The target is thioredoxin from Delongbacteria bacterium.

Target sequence: MGALHVSDKDFNKEVIKSDIPVLVDCWAEWCGPCRMVGPVIDKLADEYKGKFKITKLDVDHNRETATKYQIQSIPTMMIFVKGEVVDGFIGAHPEASIRAKLDKYIK

Starting nanobody, numbered sequentially along the chain: QVQLQESGGGLVQAGGSLRLSCAASGRTFSIAAMGWFRQAPGKEREFVAAIRWSGGSTKYVDSVKGRFTISRDNSKNTVYLEMNSLKPEDTAVYYCGAQTYNLGLLHVEAFYKYWGQGTQVTVSS

A model of the two together, with the target as the first chain:
């Protein structure tokens, strides 16, 4: 199953209008650290299903969204609540750190 | 690697003005943006204002628009927060933060890597 891949075309529907918190993992194929964290993100997507929507955005193929949120370094993760960025990560982080931050927004 | 030092806080009557300064030292060439956050007693730290180092674009929280102005002096590696028409609800510890290499969203605290120790601003009624 894994994380939902979002694009410029469905970002509003899948992320902004989501009824639950959304994590957006900004990545690209050329990014080694992104590929290392990717499996962790996919695992968390399955585990948090229904409580936290876990998504990935390929910044090379979704320039409109990447520009809107000023993504200038990857991996970058954004946490959306009610359509607004409220938290995030810059750079790769261990699974435990990611879990702790996700759990902050589930209650 | 980057050290931030706030100054200029104090006690002021409502309607008054203060100017906060934040001087950066160390590896300042890596600074991409600087901003101000504040924390009132019993509340979470909230974004106030930020400015990009290159180009000088700014962002403000709505509650301070028209009253606060952020500016920078690149020669001194310093940002300033001019606070006018101060209200008791502006009372807080004001913290300076810096974003490096990654120009993330200016209002998102998690994207600030370096922080000062804070300066108290108290606005009496």
């Amino acid at each position: 199953m894994g994380a939902l891949h979002v694009s410029d075309k469905d970002f509003n529907k899948e992320v902004i209008k989501s009824d639950i918190p959304v994590l957006v993992d900004c990545w690209a194929e050329w990014c080694g650290p992104c590929r290392m964290v990717g499996p962790v993100i996919d695992k968390l997507a399955d585990e948090y299903k229904g409580k936290f929507k876990i998504t990935k955005l390929d910044v090379d193929h979704n320039r409109e969204t990447a520009t809107k949120y000023q993504i200038q370094s990857i991996p970058t993760m954004m946490i959306f609540v009610k359509g607004e960025v409220v938290d995030g990560f810059i750079g790769a982080h261990p699974e435990a750190s990611i879990r702790a931050k996700l759990d902050k927004y589930i209650k | 690697q980057v050290q931030l030092q706030e100054s200029g806080g104090g006690l002021v009557q409502a309607g008054g003005s203060l100017r906060l300064s934040c001087a950066a030292s160390g590896r300042t060439f890596s600074i991409a943006a600087m901003g101000w956050f504040r924390q009132a007693p019993g509340k979470e730290r909230e974004f106030v204002a930020a400015i990009r180092w290159s180009g000088g674009s700014t962002k403000y929280v709505d509650s301070v628009k028209g009253r606060f102005t952020i500016s920078r002096d690149n020669s001194k590696n310093t940002v300033y927060l001019e606070m006018n028409s101060l209200k008791p609800e502006d009372t807080a510890v004001y913290y300076c933060g810096a974003q490096t290499y990654n120009l993330g969203l200016l209002h998102v605290e998690a994207f600030y890597k370096y922080w000062g120790q804070g300066t108290q601003v108290t606005v009496s009624s």

All structures and effects on binding described here were computed, not measured.

## Step 1: positions 55, 100, 102 and 107

The nanobody received four swaps: glycine 55 to aspartate in CDR2, and threonine 100 to asparagine, asparagine 102 to aspartate and histidine 107 to phenylalanine in CDR3. The variant was predicted to bind more weakly than the start and was dropped. Originally, Asn102 rested against the target's Ser73 and His107 grazed its Val85, while Gly55 and Thr100 made no steady contact. The variant had no reliable pose, leaving the cause open.

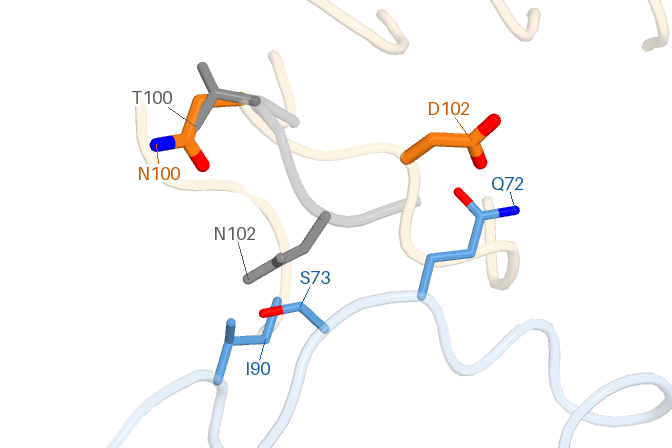
Asparagine 102 to aspartate and threonine 100 to asparagine, overlaid on the earlier pose, with old side chains gray, new ones orange and target Gln72, Ser73 and Ile90 blue. These views use one predicted model apiece and draw its polar contacts as dashes; the discussion ignores those that don't recur across predictions.

## Step 2: positions 103 and 108

Changing leucine 103 to arginine and valine 108 to tyrosine, both in CDR3, weakened predicted binding, so the start was retained. Leu103 had brushed the target's Gln70 and Gln72, and Val108 had sat against the strand bearing Val85 and Asp87. The new complex was uncertain. A tyrosine ring may have crowded that strand, though the added charge could also have been responsible.

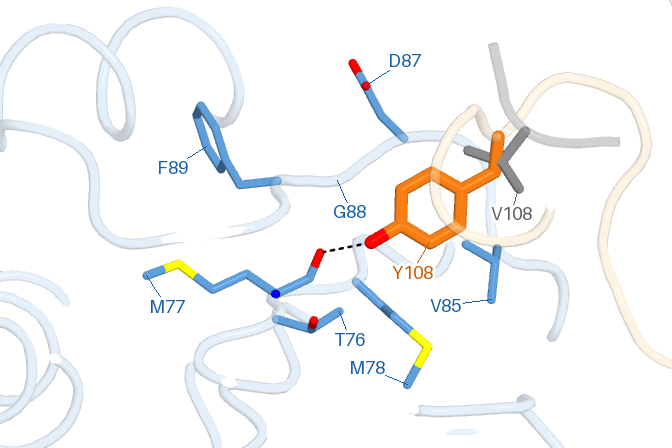
Valine 108 to tyrosine near target Val85, Asp87 and Gly88.

## Step 3: position 105

With leucine 105 to tryptophan alone, the nanobody was predicted to bind more weakly, and the swap was discarded. This CDR3 leucine had nestled against the target's Tyr69 and Val85. Tryptophan is also hydrophobic but much larger and more rigid, so the lack of a dependable pose suggested limited room there.

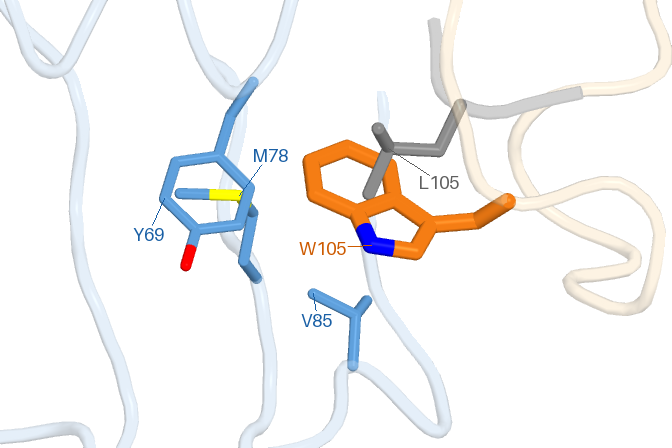
Leucine 105 to tryptophan beside target Tyr69, Met78 and Val85.

## Step 4: positions 102 and 107

Asparagine 102 to aspartate and histidine 107 to phenylalanine were tried without the other swaps of step 1. Predicted binding was again weaker, and the start remained the best design so far. No trustworthy pose emerged. A negative charge beside the target's Ser73, or the loss of histidine's hydrogen-bonding nitrogens near its Val85, could each have been unfavorable.

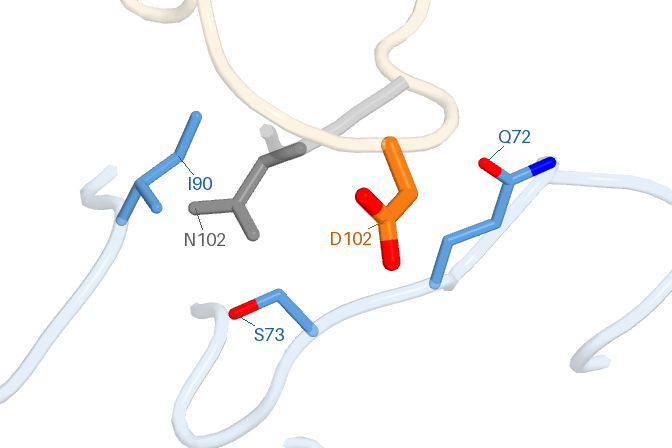
Asparagine 102 to aspartate, overlaid on the earlier pose near target Gln72, Ser73 and Ile90.

## Step 5: positions 29, 101, 104 and 105

This step combined phenylalanine 29 to aspartate in CDR1 with tyrosine 101 to histidine, glycine 104 to arginine and leucine 105 to valine in CDR3. The result was predicted to bind more tightly and became the best design so far.

Gly104 had only skimmed the target's Gln70. Arg104 lay against Tyr69 and Gln70, hydrogen-bonded to Gln70 and formed a backbone-to-backbone hydrogen bond with Tyr69. Arginine's long stem and polar tip plausibly suited this mixed aromatic and polar surface. His101 reached the target's Ile90, where Tyr101 had made no steady contact. Val105 kept the target's Val85 but gave up Tyr69, and Val108 gained the target's Val86. Position 29 stayed off the interface. No single swap could be credited.

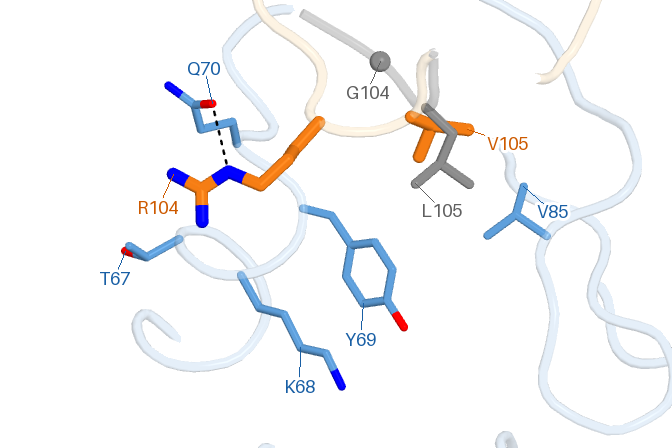
Glycine 104 to arginine and leucine 105 to valine near target Tyr69, Gln70 and Val85, with the old binder overlaid on the new pose.

## Step 6: positions 52, 101, 108 and 110

Arginine 52 to threonine in CDR2 was joined by histidine 101 to tyrosine, valine 108 to glycine and alanine 110 to leucine in CDR3. Predicted binding became much weaker, and the set was rejected. Arg52 had hydrogen-bonded to the target's Gln70, His101 had met Ile90, and Val108 had covered Val85, Val86 and Asp87. Glycine offered no side chain for that strand, while leucine added bulk where Ala110 had just touched the target's Asp87, Gly88 and Lys101. Without a credible pose, these possible costs could not be separated.

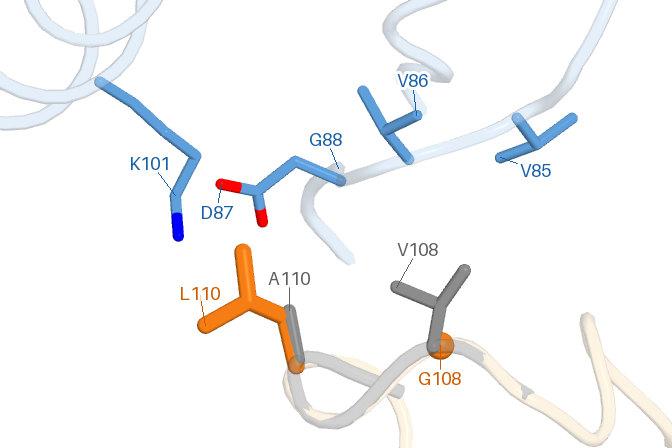
Valine 108 to glycine and alanine 110 to leucine, overlaid on the earlier pose near target Val85, Val86, Asp87, Gly88 and Lys101.

## Step 7: position 99

Glutamine 99 to arginine, in CDR3, gave a design predicted to bind more tightly, and it was carried forward. Neither side chain made steady contact with the target. Further along the loop, however, Asn102 gained a hydrogen bond to the target's Gln72, and Leu103 settled against its Thr76. The effect was probably indirect, perhaps through the shape of CDR3.

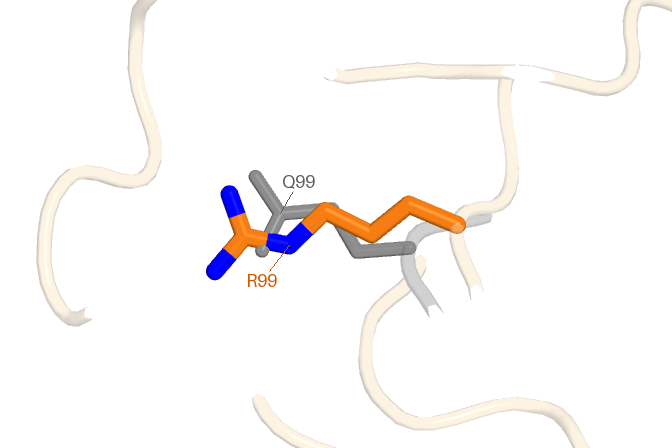
Glutamine 99 to arginine, with no target residue close enough to be drawn.

## Step 8: position 110

After alanine 110 to lysine, the nanobody was predicted to bind far more weakly, so alanine stayed. It had made only glancing contact with the target's Asp87, Gly88 and Lys101. Lysine might have paired with the aspartate, but no convincing pose was found. Its length, or repulsion from the target's Lys101, may have outweighed any attraction.

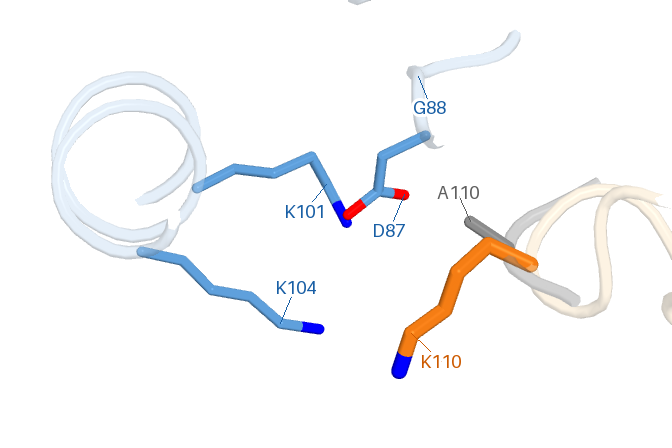
Alanine 110 to lysine near target Asp87, Gly88, Lys101 and Lys104.

## Step 9: positions 101 and 104

Histidine 101 to isoleucine was paired with arginine 104 to glycine. Much weaker binding was predicted, and neither was kept. Ile101 still met the target's Ile90 and added Ser73. Gly104 preserved the backbone hydrogen bond with the target's Tyr69, but lost the arginine's packing on Tyr69 and Gln70 and its hydrogen bonds to Gln70 and the backbone of Thr67 and Lys68. That loss was the likelier cause, although it was not tested alone.

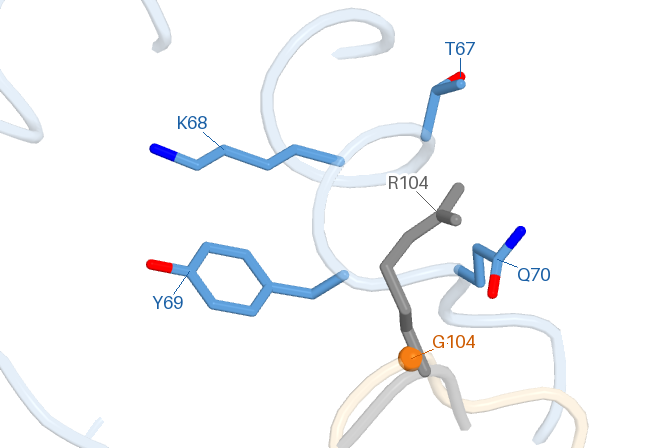
Arginine 104 to glycine beside target Thr67, Lys68, Tyr69 and Gln70.

## Step 10: position 111

The single CDR3 swap phenylalanine 111 to leucine left the design predicted to bind far more weakly, and it was abandoned. Phe111 had lain across the target's Gly88, Phe89 and Ile90. Glycine leaves a strand's backbone exposed, which can suit a flat ring. Leucine, smaller and branched, produced no reliable pose, suggesting that hydrophobicity alone was insufficient.

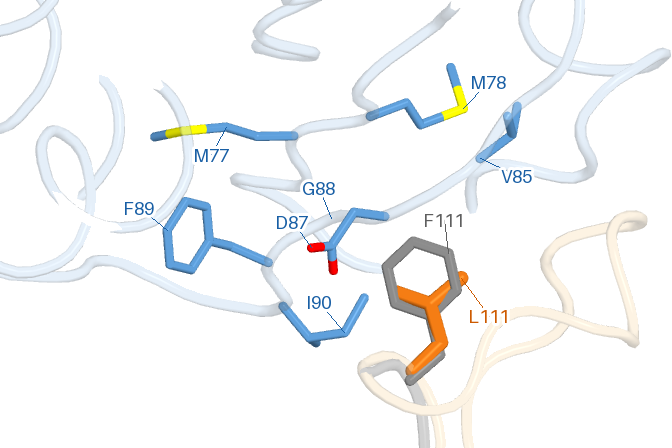
Phenylalanine 111 to leucine near target Gly88, Phe89 and Ile90.

## Step 11: positions 52, 108, 110 and 111

The swaps were arginine 52 to lysine, valine 108 to phenylalanine, alanine 110 to valine and phenylalanine 111 to methionine. Together they greatly weakened predicted binding and were set aside. Arg52 by then only brushed the target's Gln70, whereas the other positions lined its strand from Val85 to Ile90. The pose was unresolved, but enlarging Val108 and Ala110 while removing the Phe111 ring could have spoiled that fit.

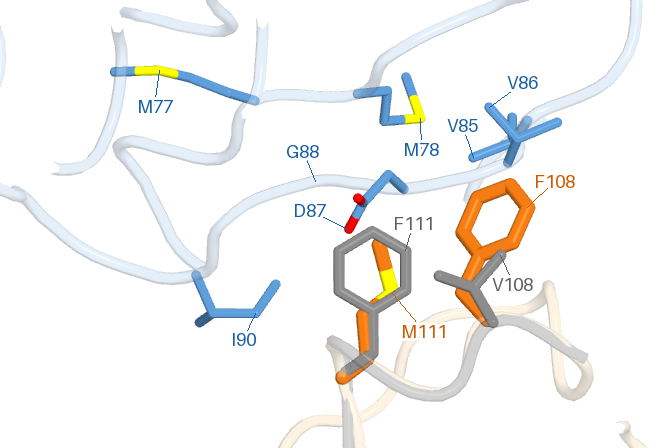
Valine 108 to phenylalanine and phenylalanine 111 to methionine, overlaid on the earlier pose near target Val85, Asp87, Gly88 and Ile90.

## Step 12: positions 103 and 108

A variant carrying leucine 103 to isoleucine and valine 108 to methionine was predicted to bind much more weakly and went no further. Leu103 had been seated against the target's Tyr69, Ile71 and Thr76, and Val108 against Val85, Val86 and Asp87. Both swaps preserved hydrophobicity, yet the complex could not be modelled with confidence. Shape probably mattered, since isoleucine branches closer to the backbone and methionine is longer than valine.

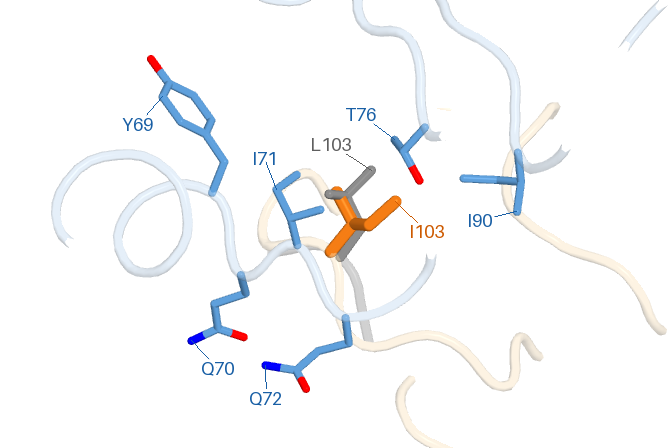
Leucine 103 to isoleucine among target Tyr69, Ile71 and Thr76.

## Step 13: positions 52 and 102

Arginine 52 to leucine and asparagine 102 to serine yielded tighter predicted binding, making this the best design so far. Leu52, like the arginine, hardly reached the target's Gln70. Ser102 maintained the hydrogen bond to the target's Gln72 and added a backbone hydrogen bond to Gln70. A shorter polar side chain may have let the loops sit closer, though the leucine could also have contributed.

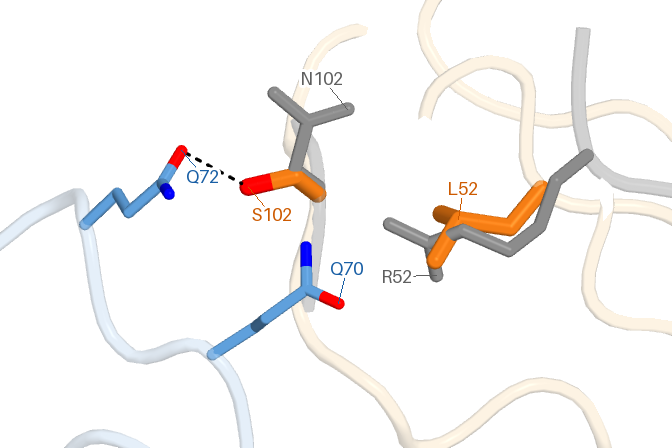
Asparagine 102 to serine and arginine 52 to leucine beside target Gln70 and Gln72.

## Step 14: positions 102, 103, 104 and 111

CDR3 took serine 102 to glycine, leucine 103 to proline, arginine 104 to alanine and phenylalanine 111 to threonine. This design was predicted to bind far more weakly and was dropped. The original residues at 102 to 104 had gripped the target from Lys68 to Gln72, and Phe111 had covered Gly88 to Ile90. Trimming side chains at both patches, and constraining the backbone with proline, plausibly explained why no dependable pose remained.

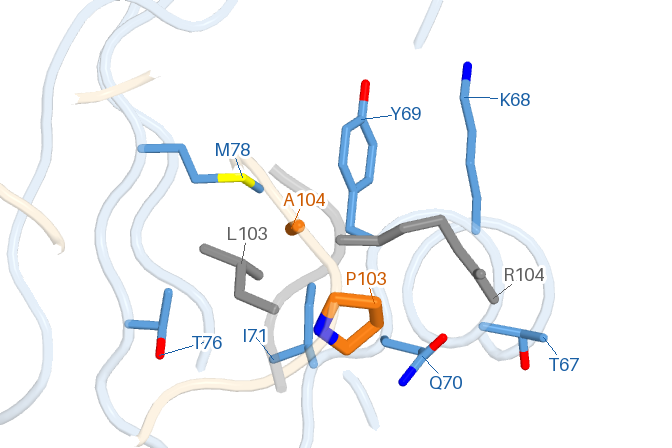
Leucine 103 to proline and arginine 104 to alanine, overlaid on the earlier pose near target Lys68, Tyr69, Gln70, Ile71 and Thr76.

## Step 15: positions 52, 102, 104 and 105

Leucine 52 to arginine, serine 102 to asparagine, arginine 104 to glycine and valine 105 to leucine restored four starting residues. Predicted binding was much weaker, so none was adopted.

Arg52 regained its hydrogen bond to the target's Gln70, and Leu105 added Met78 to the Tyr69 and Val85 that Val105 had been touching. However, Asn102 lost serine's hydrogen bonds, and Gly104 made only a backbone hydrogen bond to Gln70. Leu103 also slipped off the target's Tyr69, and Val108 off its Val86. The gains apparently could not offset these losses.

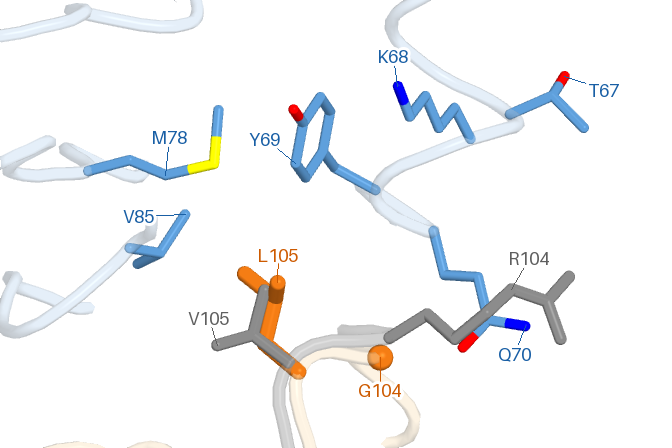
Valine 105 to leucine and arginine 104 to glycine near target Tyr69, Gln70, Met78 and Val85.

## Step 16: positions 104 and 111

With arginine 104 to histidine and phenylalanine 111 to tryptophan, the nanobody was predicted to bind much more weakly, and both were discarded. The pose was too uncertain to interpret. Histidine may have been too short to reproduce arginine's hydrogen bonds to the target's Lys68 backbone and Gln70, or tryptophan too broad for the surface at Gly88 to Ile90.

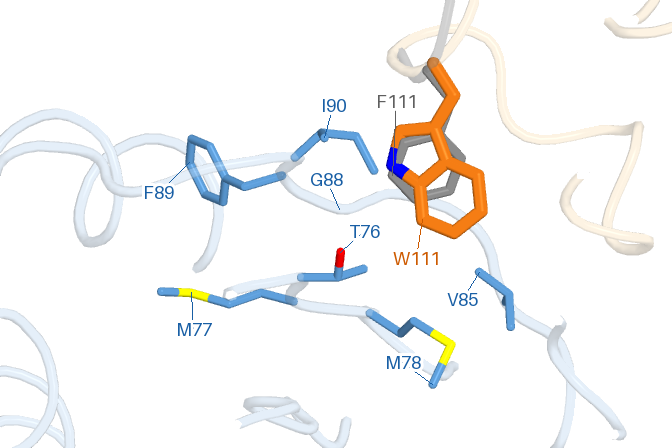
Phenylalanine 111 to tryptophan near target Gly88, Phe89 and Ile90.

## Step 17: position 107

Histidine 107 to tyrosine was predicted to make binding far weaker, and histidine was retained. His107 had hydrogen-bonded to the backbone of the target's Val85. Tyr107 did so too and also pressed against that residue, so the contacts did not explain the loss.

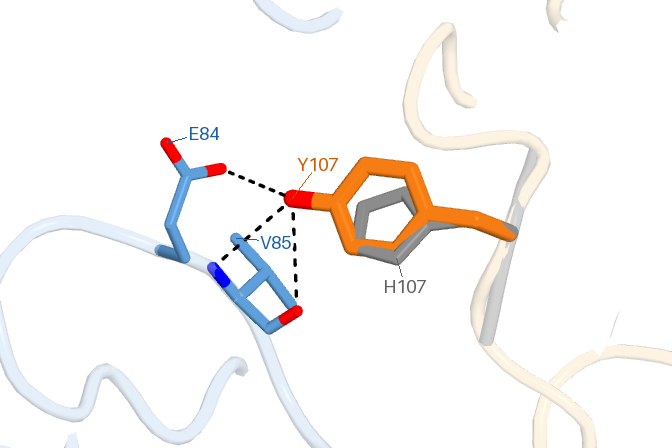
Histidine 107 to tyrosine beside target Glu84 and Val85.

## Step 18: position 101

Histidine 101 to tyrosine, tried alone, gave a variant predicted to bind more weakly, which was not kept. Tyr101 held on to the target's Ile90 and added Ser73, but Leu103 lost contact with the target's Ile71. The larger ring may have nudged CDR3 out of place.

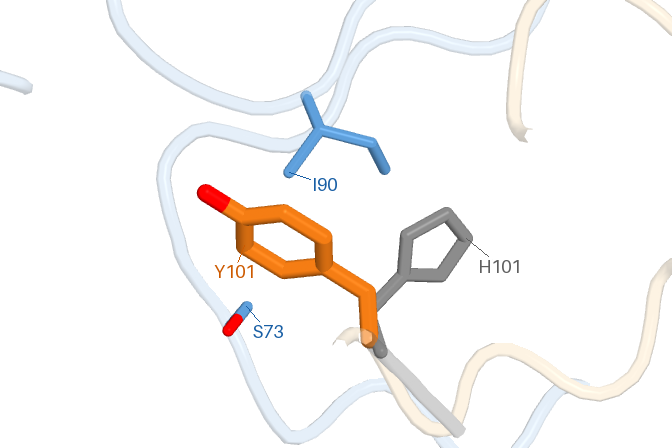
Histidine 101 to tyrosine near target Ser73 and Ile90.

## The best design and what the target favors

The best design overall came from step 13: QVQLQESGGGLVQAGGSLRLSCAASGRTDSIAAMGWFRQAPGKEREFVAAILWSGGSTKYVDSVKGRFTISRDNSKNTVYLEMNSLKPEDTAVYYCGARTHSLRVLHVEAFYKYWGQGTQVTVSS

It differed from the start by Asp29, Leu52, Arg99, His101, Ser102, Arg104 and Val105. It was predicted to bind far more tightly than the start, with moderate confidence in the modelled interface.

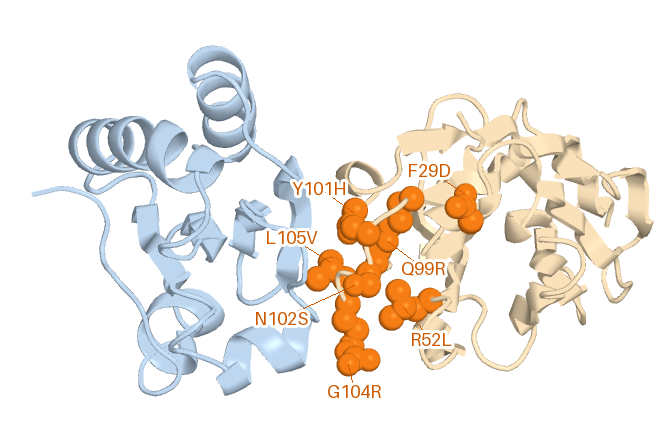
The final complex, with the target pale blue, the binder pale orange and side chains that differ from the start as orange spheres.

The predictions favored a CDR3 spanning two target patches. At the first, from Lys68 to Gln72, they favored a small polar Ser102, a hydrophobic Leu103 against Tyr69, Ile71 and Thr76, and a long, hydrogen-bonding Arg104. The nanobody's Ser54 added a hydrogen bond to Gln70 from CDR2. Support for positions 102 to 104 came from combined swaps.

At the second patch, the strand from Val85 to Ile90, they favored compact hydrophobic Val105 and Val108, a small Ala110 and the flat ring of Phe111. Histidine was preferred over tyrosine at both 101 and 107, and arginine over glutamine at 99 despite making no steady contact.

The clearest swaps to avoid, each predicted to weaken binding alone, were tryptophan at 105, lysine at 110, leucine at 111 and tyrosine at 101 or 107. Every variant that replaced Leu103, Arg104 or Val108 also fared worse, though always alongside other changes. Overall, the predictions favored preserving the loop's fit at both patches over adding bulk for an extra contact.